# Edits to an antibody Fv against a bacterial four helix bundle protein

The target was a bacterial four helix bundle protein, or possibly one domain of it: MPDVVTYRDLDAWSQSMDLVEQCYKVTRSFPADERFGLTSQLRRAACSIPSNVAEGHCRRSTAVYANHVSIALGSHGELETSLDIACRLGMLSKAEKLALDLATASVGRLLSGLHRSLENKIARSIPPRR

The starting design was an antibody Fv: VH: QVQLQESGPGLVKPSETLSLTCTVSGFSVSGHSWHWVRQAPGKGLEWLGVIYYDGDTSYNTPFTSRLTISVDTSKNQFSLKLSSVTAADTAVYYCARSRGFSLLHWGQGTLVTVSS VL: EIVLTQSPDFQSVTPKEKVTITCRASQSLASNLHWYQQKPDQSPKLLIKHASTLQSGIPSRFSGSGSGTDFTLTINSLEAEDAATYYCQQYLFNQATFGQGTKLEIK

Predicted complex (target, then binder):
């Protein structure tokens, strides 16, 4: 039996899915004129995280998988930035931002750990460069 | 289907180390986060700590000096060690797996009594 | 440390009534609050995640609401099998905490 049967079993995926739900809930109260602005950008960044984890997990190459997790880490940074912008503009309270930042940081820890694990696996299987 | 089963001695003497194991079926212990929660008789649930899939841990503050959570991938198990126990540590101990930010899968629990 | 305070500690209720249990957090959780049911001599069971998302297999008479610091679990038409202790839980700051519990009994 493999250690992970499907990407749905990964904590990085399941926590990032929960984070997406939180981001959708909190952005429902954003001003309507942000529908195609910050609301859309924040939701896209959030959704990109579990999407890239799932896509990378489905690939047969460890290097390709690590690349997708790196893309997810980039989207994680975009999400953090979008939350900070929302707070500075008064669209999120400092208390709400703190709660979301902590959930986002937990996902970031899982993504970083996953990425490191994949890079270690690549190093043990050093591919030829010629 | 994930199944979790706690095992270990039901009786532990004061000042000794309480040691429990959670055996995981239907899932590998690798790649997941594993929790211990306890419940003193007639009392509420008390979270003890978690081990993340990279081996990092986070313990409830009162337990940081006494608690160790570890994983044995070869046996598909994770474990709890709680040192220097007293009667206050008498409880039903549950192992659990988080999914997202909530605890979805729970073992059936095992009573550990601390008594001379 | 985030403290979760439930209200009431105990409630005796009549079947078919609407029951409301509250959970108050010492600081904002946004929507990161989860509800569990524990029947006597059983393990806790997840009912609701993220304040309002009903867990698969849970009857639709259960619902949750709230955000920030104030959260509510509602049972819209109580059944005898709902006699149990209910807990709220959060998992932020790499620390999980539970509320003290609310025991429901059937009259």
């Amino acid at each position: 039996m493999p250690d992970v049967v499907t990407y749905r079993d990964l904590d990085a995926w399941s926590q990032s899915m929960d984070l997406v739900e939180q981001c959708y809930k909190v952005t429902r109260s954003f001003p309507a004129d942000e529908r195609f602005g910050l609301t859309s950008q924040l939701r896209r960044a959030a959704c990109s995280i579990p999407s890239n984890v799932a896509e990378g997990h489905c690939r047969r190459s460890t290097a390709v998988y690590a690349n997708h997790v790196s893309i997810a880490l980039g989207s994680h940074g975009e999400l953090e930035t979008s939350l900070d912008i929302a707070c500075r503009l008064g669209m999120l309270s400092k208390a709400e931002k703190l709660a979301l930042d902590l959930a986002t940081a937990s996902v970031g820890r899982l993504l970083s750990g996953l990425h490191r694990s994949l890079e270690n696996k690549i190093a043990r299987s050093i591919p030829p460069r010629r | 289907q994930v199944q979790l089963q706690e095992s270990g001695p039901g009786l532990v003497k004061p000042s000794e180390t309480l040691s429990l194991t959670c055996t995981v079926s239907g899932f590998s212990v690798s790649g997941h986060s594993w929790h211990w929660v306890r419940q003193a008789p007639g009392k509420g649930l008390e979270w003890l700590g978690v081990i993340y899939y990279d081996g990092d841990t986070s313990y409830n503050t009162p337990f940081t000096s006494r608690l160790t959570i570890s994983v044995d991938t070869s046996k598909n198990q994770f474990s709890l060690k709680l040192s220097s126990v007293t009667a206050a540590d008498t409880a039903v101990y549950y192992c659990a797996r988080s999914r997202g930010f909530s605890l979805l899968h729970w073992g059936q629990g095992t009573l550990v009594t601390v008594s001379s | 440390e985030i403290v979760l305070t439930q209200s009431p500690d105990f409630q005796s209720v009549t079947p078919k009534e609407k029951v409301t249990i509250t959970c108050r957090a010492s600081q904002s959780l946004a929507s990161n609050l989860h509800w569990y049911q524990q029947k006597p001599d059983q393990s806790p069971k997840l009912l609701i995640k993220h304040a309002s998302t009903l867990q698969s297999g849970i009857p639709s008479r259960f619902s949750g609401s709230g955000s920030g610091t104030d959260f509510t679990l509602t049972i819209n038409s109580l059944e005898a099998e709902d006699a149990a202790t209910y807990y709220c839980q959060q998992y932020l700051f790499n620390q999980a905490t539970f509320g003290q519990g609310t025991k429901l009994e059937i009259k």

The site spanned two mainly helical stretches of the target. One was polar and carried Asp9, Asp11 and Asp18; the other offered nonpolar surface at Ala95, Ala99, Leu102, Ala103, Leu110 and Leu114. Numbering is sequential along each chain, and residues without a heavy-chain or light-chain label belong to the target. All structures and outcomes were predicted by a model rather than measured, and real binding may differ.

## Heavy-chain Arg99Ile and light-chain Ser28Leu

In the starting design, heavy-chain Arg99 hydrogen-bonded to the Arg8 backbone, and light-chain Ser28 rested against Ala95. With isoleucine and leucine in their places, computed binding went down sharply. The model could not place the variant reliably, leaving the cause unresolved.

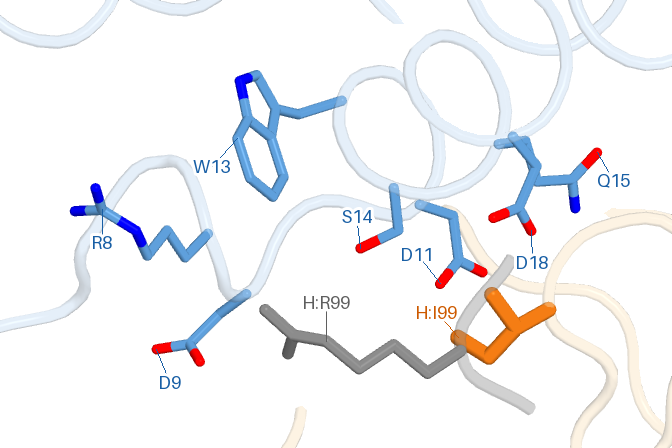
Heavy-chain Arg99Ile is shown with the old side chain in gray, the new in orange, and target residues including Arg8, Ser14 and Asp18 in blue. The close-ups each come from a single predicted structure, whose polar contacts are dashed; only those that persist from model to model count as bonds in the text.

## Heavy-chain Gly31Ser and Phe101Ser

Serine replaced both heavy-chain Gly31, which grazed Asp9, Leu10 and Asp11, and heavy-chain Phe101, which lay against Gln15, Asp18, Ala103 and Ser106 and bonded to Asp18 through its backbone. The variant underperformed badly in silico. No dependable complex emerged, perhaps because serine could not replace a ring bridging both stretches of the site.

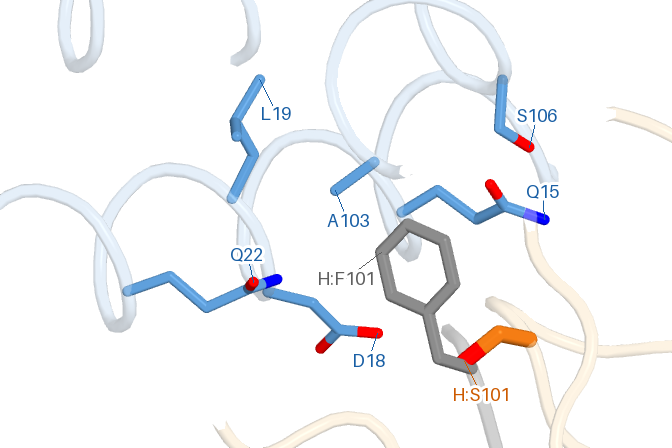
Heavy-chain Phe101Ser is shown among Gln15, Asp18, Ala103 and Ser106.

## Heavy-chain His32Arg and light-chain Phe93Ile

Heavy-chain His32, in CDR-H1, touched Asp9 and hydrogen-bonded to its backbone, while light-chain Phe93, in CDR-L3, met Leu102. Changing them to arginine and isoleucine was predicted to boost binding greatly, and this variant became the working design.

The arginine formed a salt bridge with Asp9, and the isoleucine kept the Leu102 contact. Elsewhere, heavy-chain Gly31 gained a backbone hydrogen bond with Asp11 and light-chain Lys49 a salt bridge with Asp18, although heavy-chain Tyr53 lost its packing against Gly113. Better charge pairing with the acidic stretch probably helped, but neither edit was tested alone.

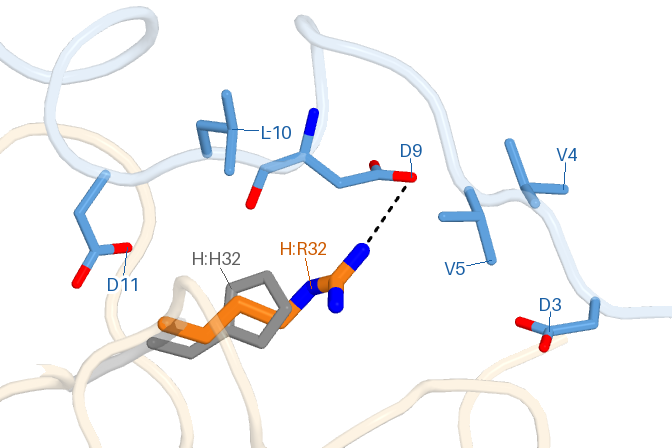
Heavy-chain His32Arg is shown beside Asp9, Leu10 and Asp11.

## Heavy-chain Phe101Ser and light-chain Ser31Asp

Serine again replaced the heavy-chain Phe101 ring between Asp18 and Ala103, while aspartate replaced light-chain Ser31, at the fringe of Gln22 and Lys25. Predicted binding was greatly reduced. The variant had no reliable placement, and the repetition cast suspicion on removing the ring.

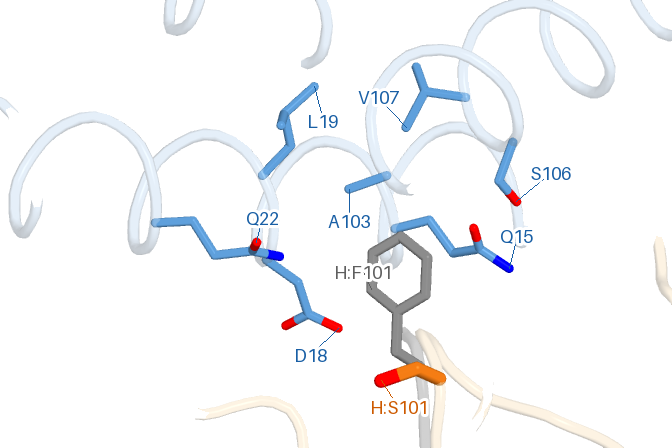
Heavy-chain Phe101Ser is shown with Gln15, Asp18, Ala103 and Val107.

## Heavy-chain Gly31Phe and light-chain Ser28Leu

Larger hydrophobic residues replaced heavy-chain Gly31, whose backbone bonded to that of Asp11, and light-chain Ser28, beside Ala95. The variant came out behind in the prediction. The leucine still met Ala95 and the phenylalanine reached Leu10, but the Asp11 bond disappeared, as did one between light-chain His50 and Lys25. The added packing apparently did not repay those losses.

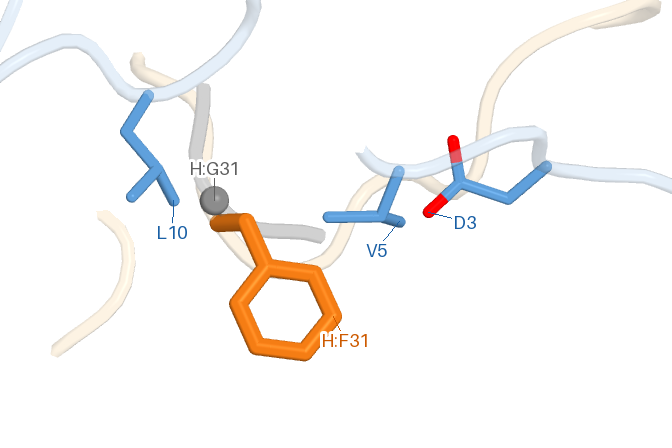
Heavy-chain Gly31Phe is shown near Asp3, Val5 and Leu10.

## Heavy-chain Ser33His and light-chain Leu92Trp

Heavy-chain Ser33 held Asp11 through both backbone and hydroxyl, and light-chain Leu92 covered Ala99, Leu102 and Ala103. Histidine and tryptophan at these positions were predicted to diminish binding severely. The model found no convincing fit; either ring may have crowded a closely fitted position.

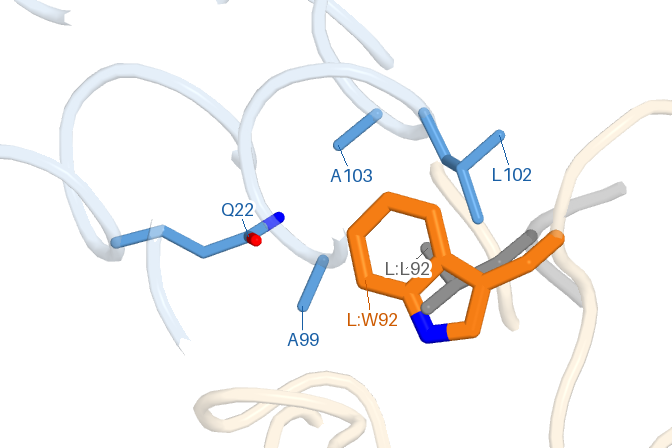
Light-chain Leu92Trp is overlaid on the earlier design's pose, near Ala99, Leu102 and Ala103.

## Heavy-chain Gly31Asn and Phe101Leu

Asparagine replaced heavy-chain Gly31, the backbone partner of Asp11, and leucine replaced heavy-chain Phe101 against Gln15, Asp18, Ala103 and Ser106. Computed binding fell steeply. The complex was too uncertain to interpret, though leucine may have been a poor substitute for a flat aromatic surface.

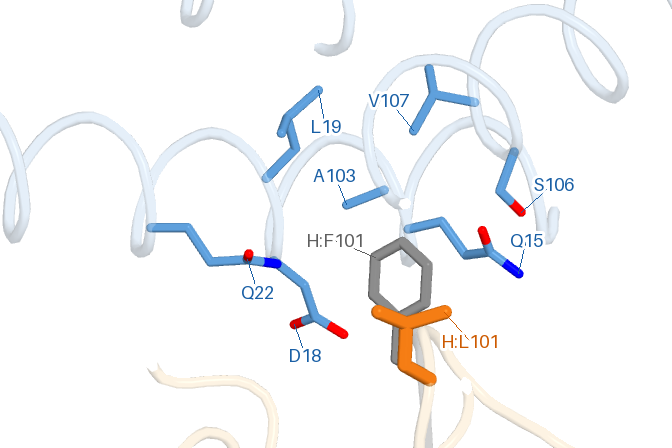
Heavy-chain Phe101Leu is shown among Gln15, Asp18, Ala103 and Ser106.

## Heavy-chain Val29Ile and light-chain Ile93Gly

Heavy-chain Val29, which had no persistent target contact, became isoleucine, and light-chain Ile93, which leaned on Leu102, became glycine. This variant outperformed the working design by a wide margin in silico and replaced it.

The new isoleucine also made no lasting contact, the glycine only brushed Leu102 and Ser106, and heavy-chain Tyr53 lost its bond to the Leu114 backbone. These contacts did not explain the gain. Glycine may have relaxed CDR-L3, or isoleucine may have supported CDR-H1 from within.

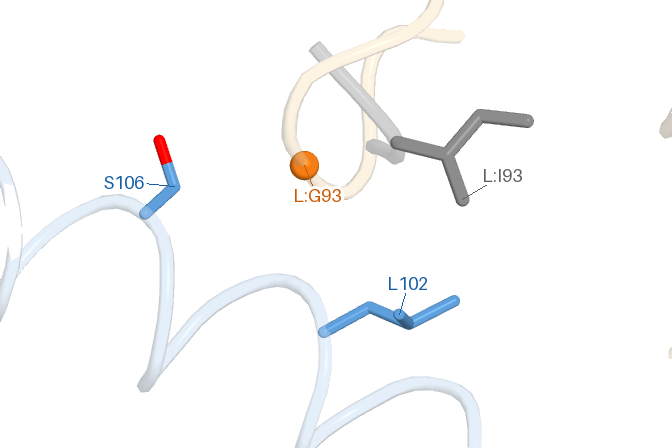
Light-chain Ile93Gly is shown beside Leu102 and Ser106.

## Heavy-chain Phe101Pro and light-chain Ser28Asp

Heavy-chain Phe101 now contacted Gln15, Asp18 and Ala103, and light-chain Ser28 still met Ala95. With proline and aspartate substituted, the variant fell far behind in the prediction. Its position was uncertain, but proline lacks both the aromatic ring and the amide hydrogen needed for the backbone bond to Asp18, a plausible double cost.

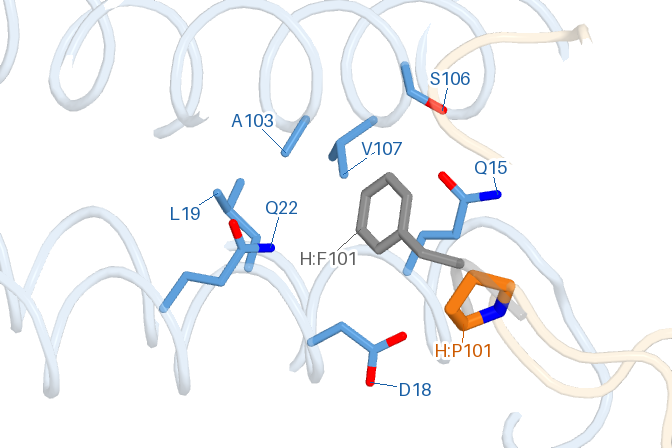
Heavy-chain Phe101Pro is shown with Gln15, Asp18 and Ala103.

## Heavy-chain Arg97Asn and light-chain Gly93Leu

Asparagine replaced heavy-chain Arg97, which bonded to the Asp9 backbone, and leucine replaced light-chain Gly93, which skimmed Leu102 and Ser106. Predicted binding was reduced. The asparagine made no stable contact, while the leucine restored packing against Leu102. Either the lost bond or the returning bulk could have been responsible.

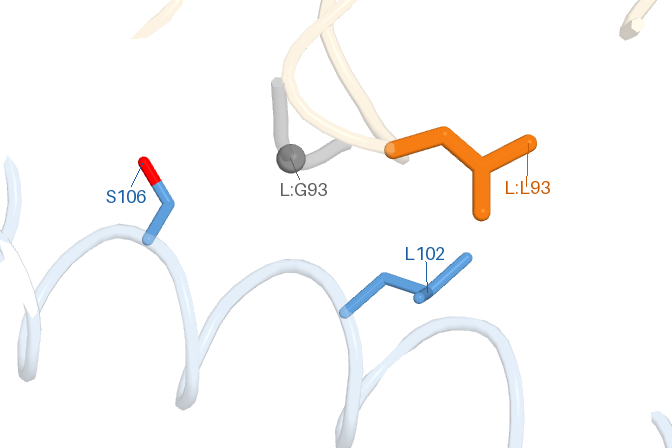
Light-chain Gly93Leu is shown beside Leu102 and Ser106.

## Heavy-chain Arg97Ala and Phe101Tyr

These edits removed the heavy-chain Arg97 side chain that reached Asp9 and added a hydroxyl to heavy-chain Phe101, amid Gln15, Asp18 and Ala103. Predicted binding was essentially unchanged, and neither edit was kept.

Tyrosine preserved the packing and bonded to the Ala103 backbone, though the Asp18 hydrogen bond was gone. Alanine made no lasting contact, heavy-chain Arg32 switched its salt bridge from Asp9 to Asp11, and heavy-chain Tyr53 regained its Leu114 bond. Both edits seemed tolerable, although opposing effects may have cancelled.

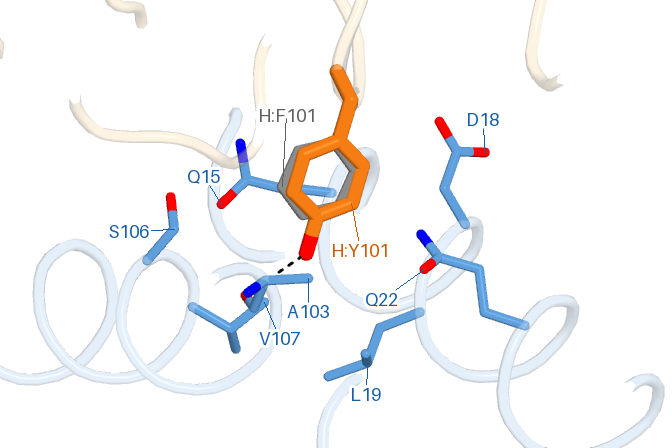
Heavy-chain Phe101Tyr is shown among Gln15, Asp18 and Ala103.

## Heavy-chain Ser33Gln and Arg99Pro

Glutamine replaced heavy-chain Ser33, the hydrogen-bond partner of Asp11, and proline replaced heavy-chain Arg99, by now only loosely touching Arg8, Ser14 and Asp18. Computed binding went down.

Glutamine kept the backbone bond and lay against Asp11 and Leu110, while proline formed a backbone bond with Gln15. Heavy-chain Arg32 and Arg97 also gained contacts with Asp11. However, the serine hydroxyl bond and the bond from heavy-chain Gly100 to Ser14 were lost, which may have mattered more.

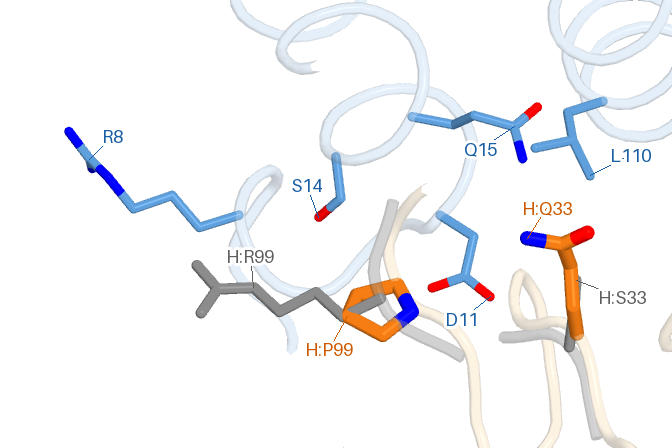
Heavy-chain Ser33Gln and Arg99Pro are shown with Asp11, Ser14, Gln15 and Leu110.

## Heavy-chain Arg97Tyr and light-chain Ser28Pro

Heavy-chain Arg97, bonded to Asp9, became tyrosine, and light-chain Ser28, against Ala95, became proline. The variant strongly underperformed in silico. Tyrosine scarcely reached Asp9 and proline still met Ala95, while heavy-chain Tyr53 bonded to Leu114 and light-chain His50 gained contact with Gln22. Such modest changes did not account for so large a drop; loop strain was one possibility.

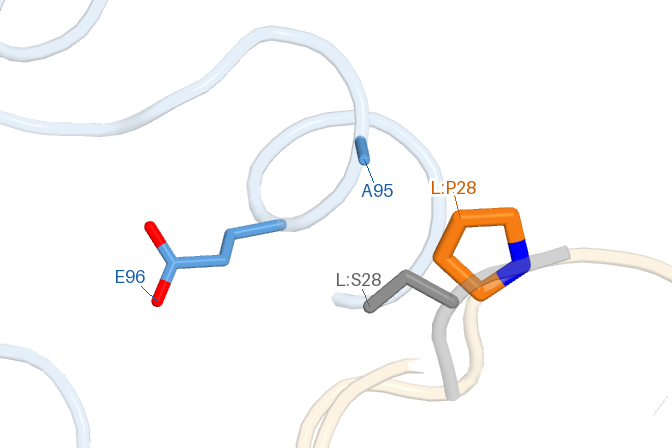
Light-chain Ser28Pro is shown beside Ala95 and Glu96.

## Heavy-chain Ser33Glu and light-chain Asn32Asp

Acidic residues replaced heavy-chain Ser33, which held Asp11, and light-chain Asn32, in marginal contact with Gln22 and Ala103. The pair was predicted to diminish binding greatly. No trustworthy arrangement was found, plausibly because glutamate and Asp11 repelled each other.

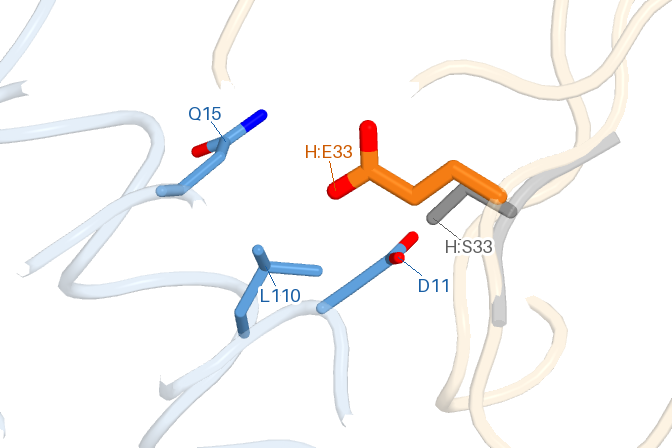
Heavy-chain Ser33Glu is overlaid on the earlier design's pose, near Asp11, Gln15 and Leu110.

## Heavy-chain Phe101Leu and light-chain Ala30Lys

Leucine replaced heavy-chain Phe101 against Gln15, Asp18 and Ala103, and lysine replaced light-chain Ala30, which lightly touched Ala99 and Leu100. Computed binding dropped heavily. As with the earlier leucine here, the model could not settle on a complex, again suggesting a need for the ring.

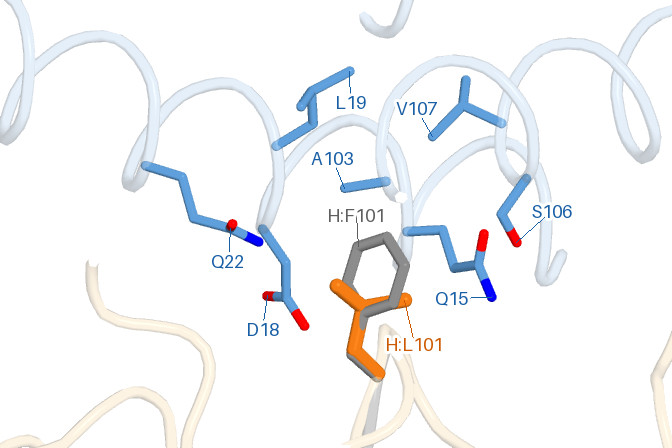
Heavy-chain Phe101Leu is overlaid on the earlier design's pose, among Gln15, Asp18 and Ala103.

## Heavy-chain Ser98Arg and light-chain Ser52Glu

Heavy-chain Ser98, at the edge of Asp11, became arginine, and light-chain Ser52, just reaching Lys25, became glutamate. The variant came out about level in the prediction, so the working design stood. Each new side chain formed a salt bridge with that neighbouring target residue, but the cost of ordering and desolvating the charges may have offset the attraction.

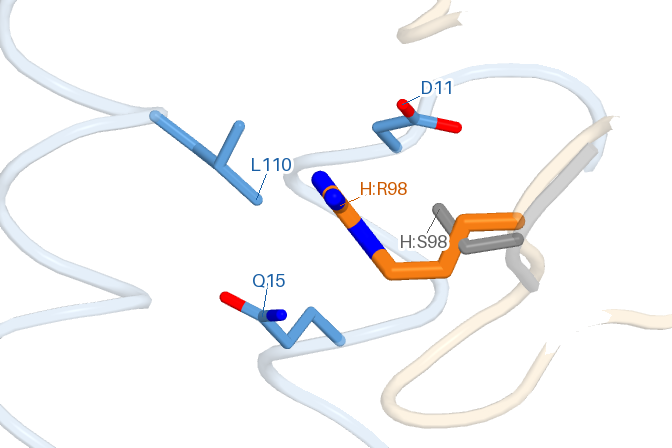
Heavy-chain Ser98Arg is shown with Asp11, Gln15 and Leu110.

## Heavy-chain Val29Ile and His32Arg with light-chain Phe93Gly

The best design overall carried these three edits, and its predicted binding was greatly improved over the start: VH: QVQLQESGPGLVKPSETLSLTCTVSGFSISGRSWHWVRQAPGKGLEWLGVIYYDGDTSYNTPFTSRLTISVDTSKNQFSLKLSSVTAADTAVYYCARSRGFSLLHWGQGTLVTVSS VL: EIVLTQSPDFQSVTPKEKVTITCRASQSLASNLHWYQQKPDQSPKLLIKHASTLQSGIPSRFSGSGSGTDFTLTINSLEAEDAATYYCQQYLGNQATFGQGTKLEIK

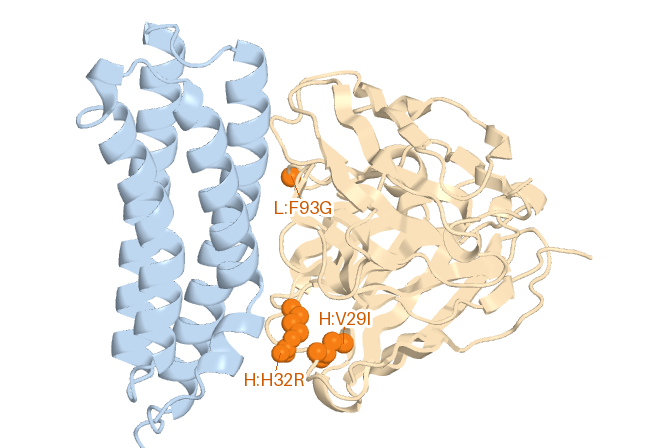
The whole final complex is shown with the target in pale blue, the binder in pale orange and the side chains changed from the start as orange spheres.

The predictions favored an aromatic ring at heavy-chain position 101, spanning Gln15, Asp18 and Ala103. Phenylalanine or tyrosine served, whereas every variant with serine, leucine or proline there fared much worse. Along the acidic stretch, they favored heavy-chain Arg32 facing Asp9 and the small heavy-chain Gly31 and Ser33 bonding to Asp11, with light-chain Lys49 and His50 engaging Asp18. The nonpolar stretch was covered by aromatic heavy-chain Tyr52 and Tyr53 around Leu110 and by aliphatic light-chain Leu92 over Ala99 and Leu102.

Because edits always came in pairs, single-position preferences remained inferences. With that caution, the predictions favored glycine at light-chain position 93 and serine at light-chain position 28. They argued against bulk or negative charge facing Asp11 from heavy-chain position 33 and against enlarging light-chain Leu92, and they showed no clear reward for simply adding salt bridges.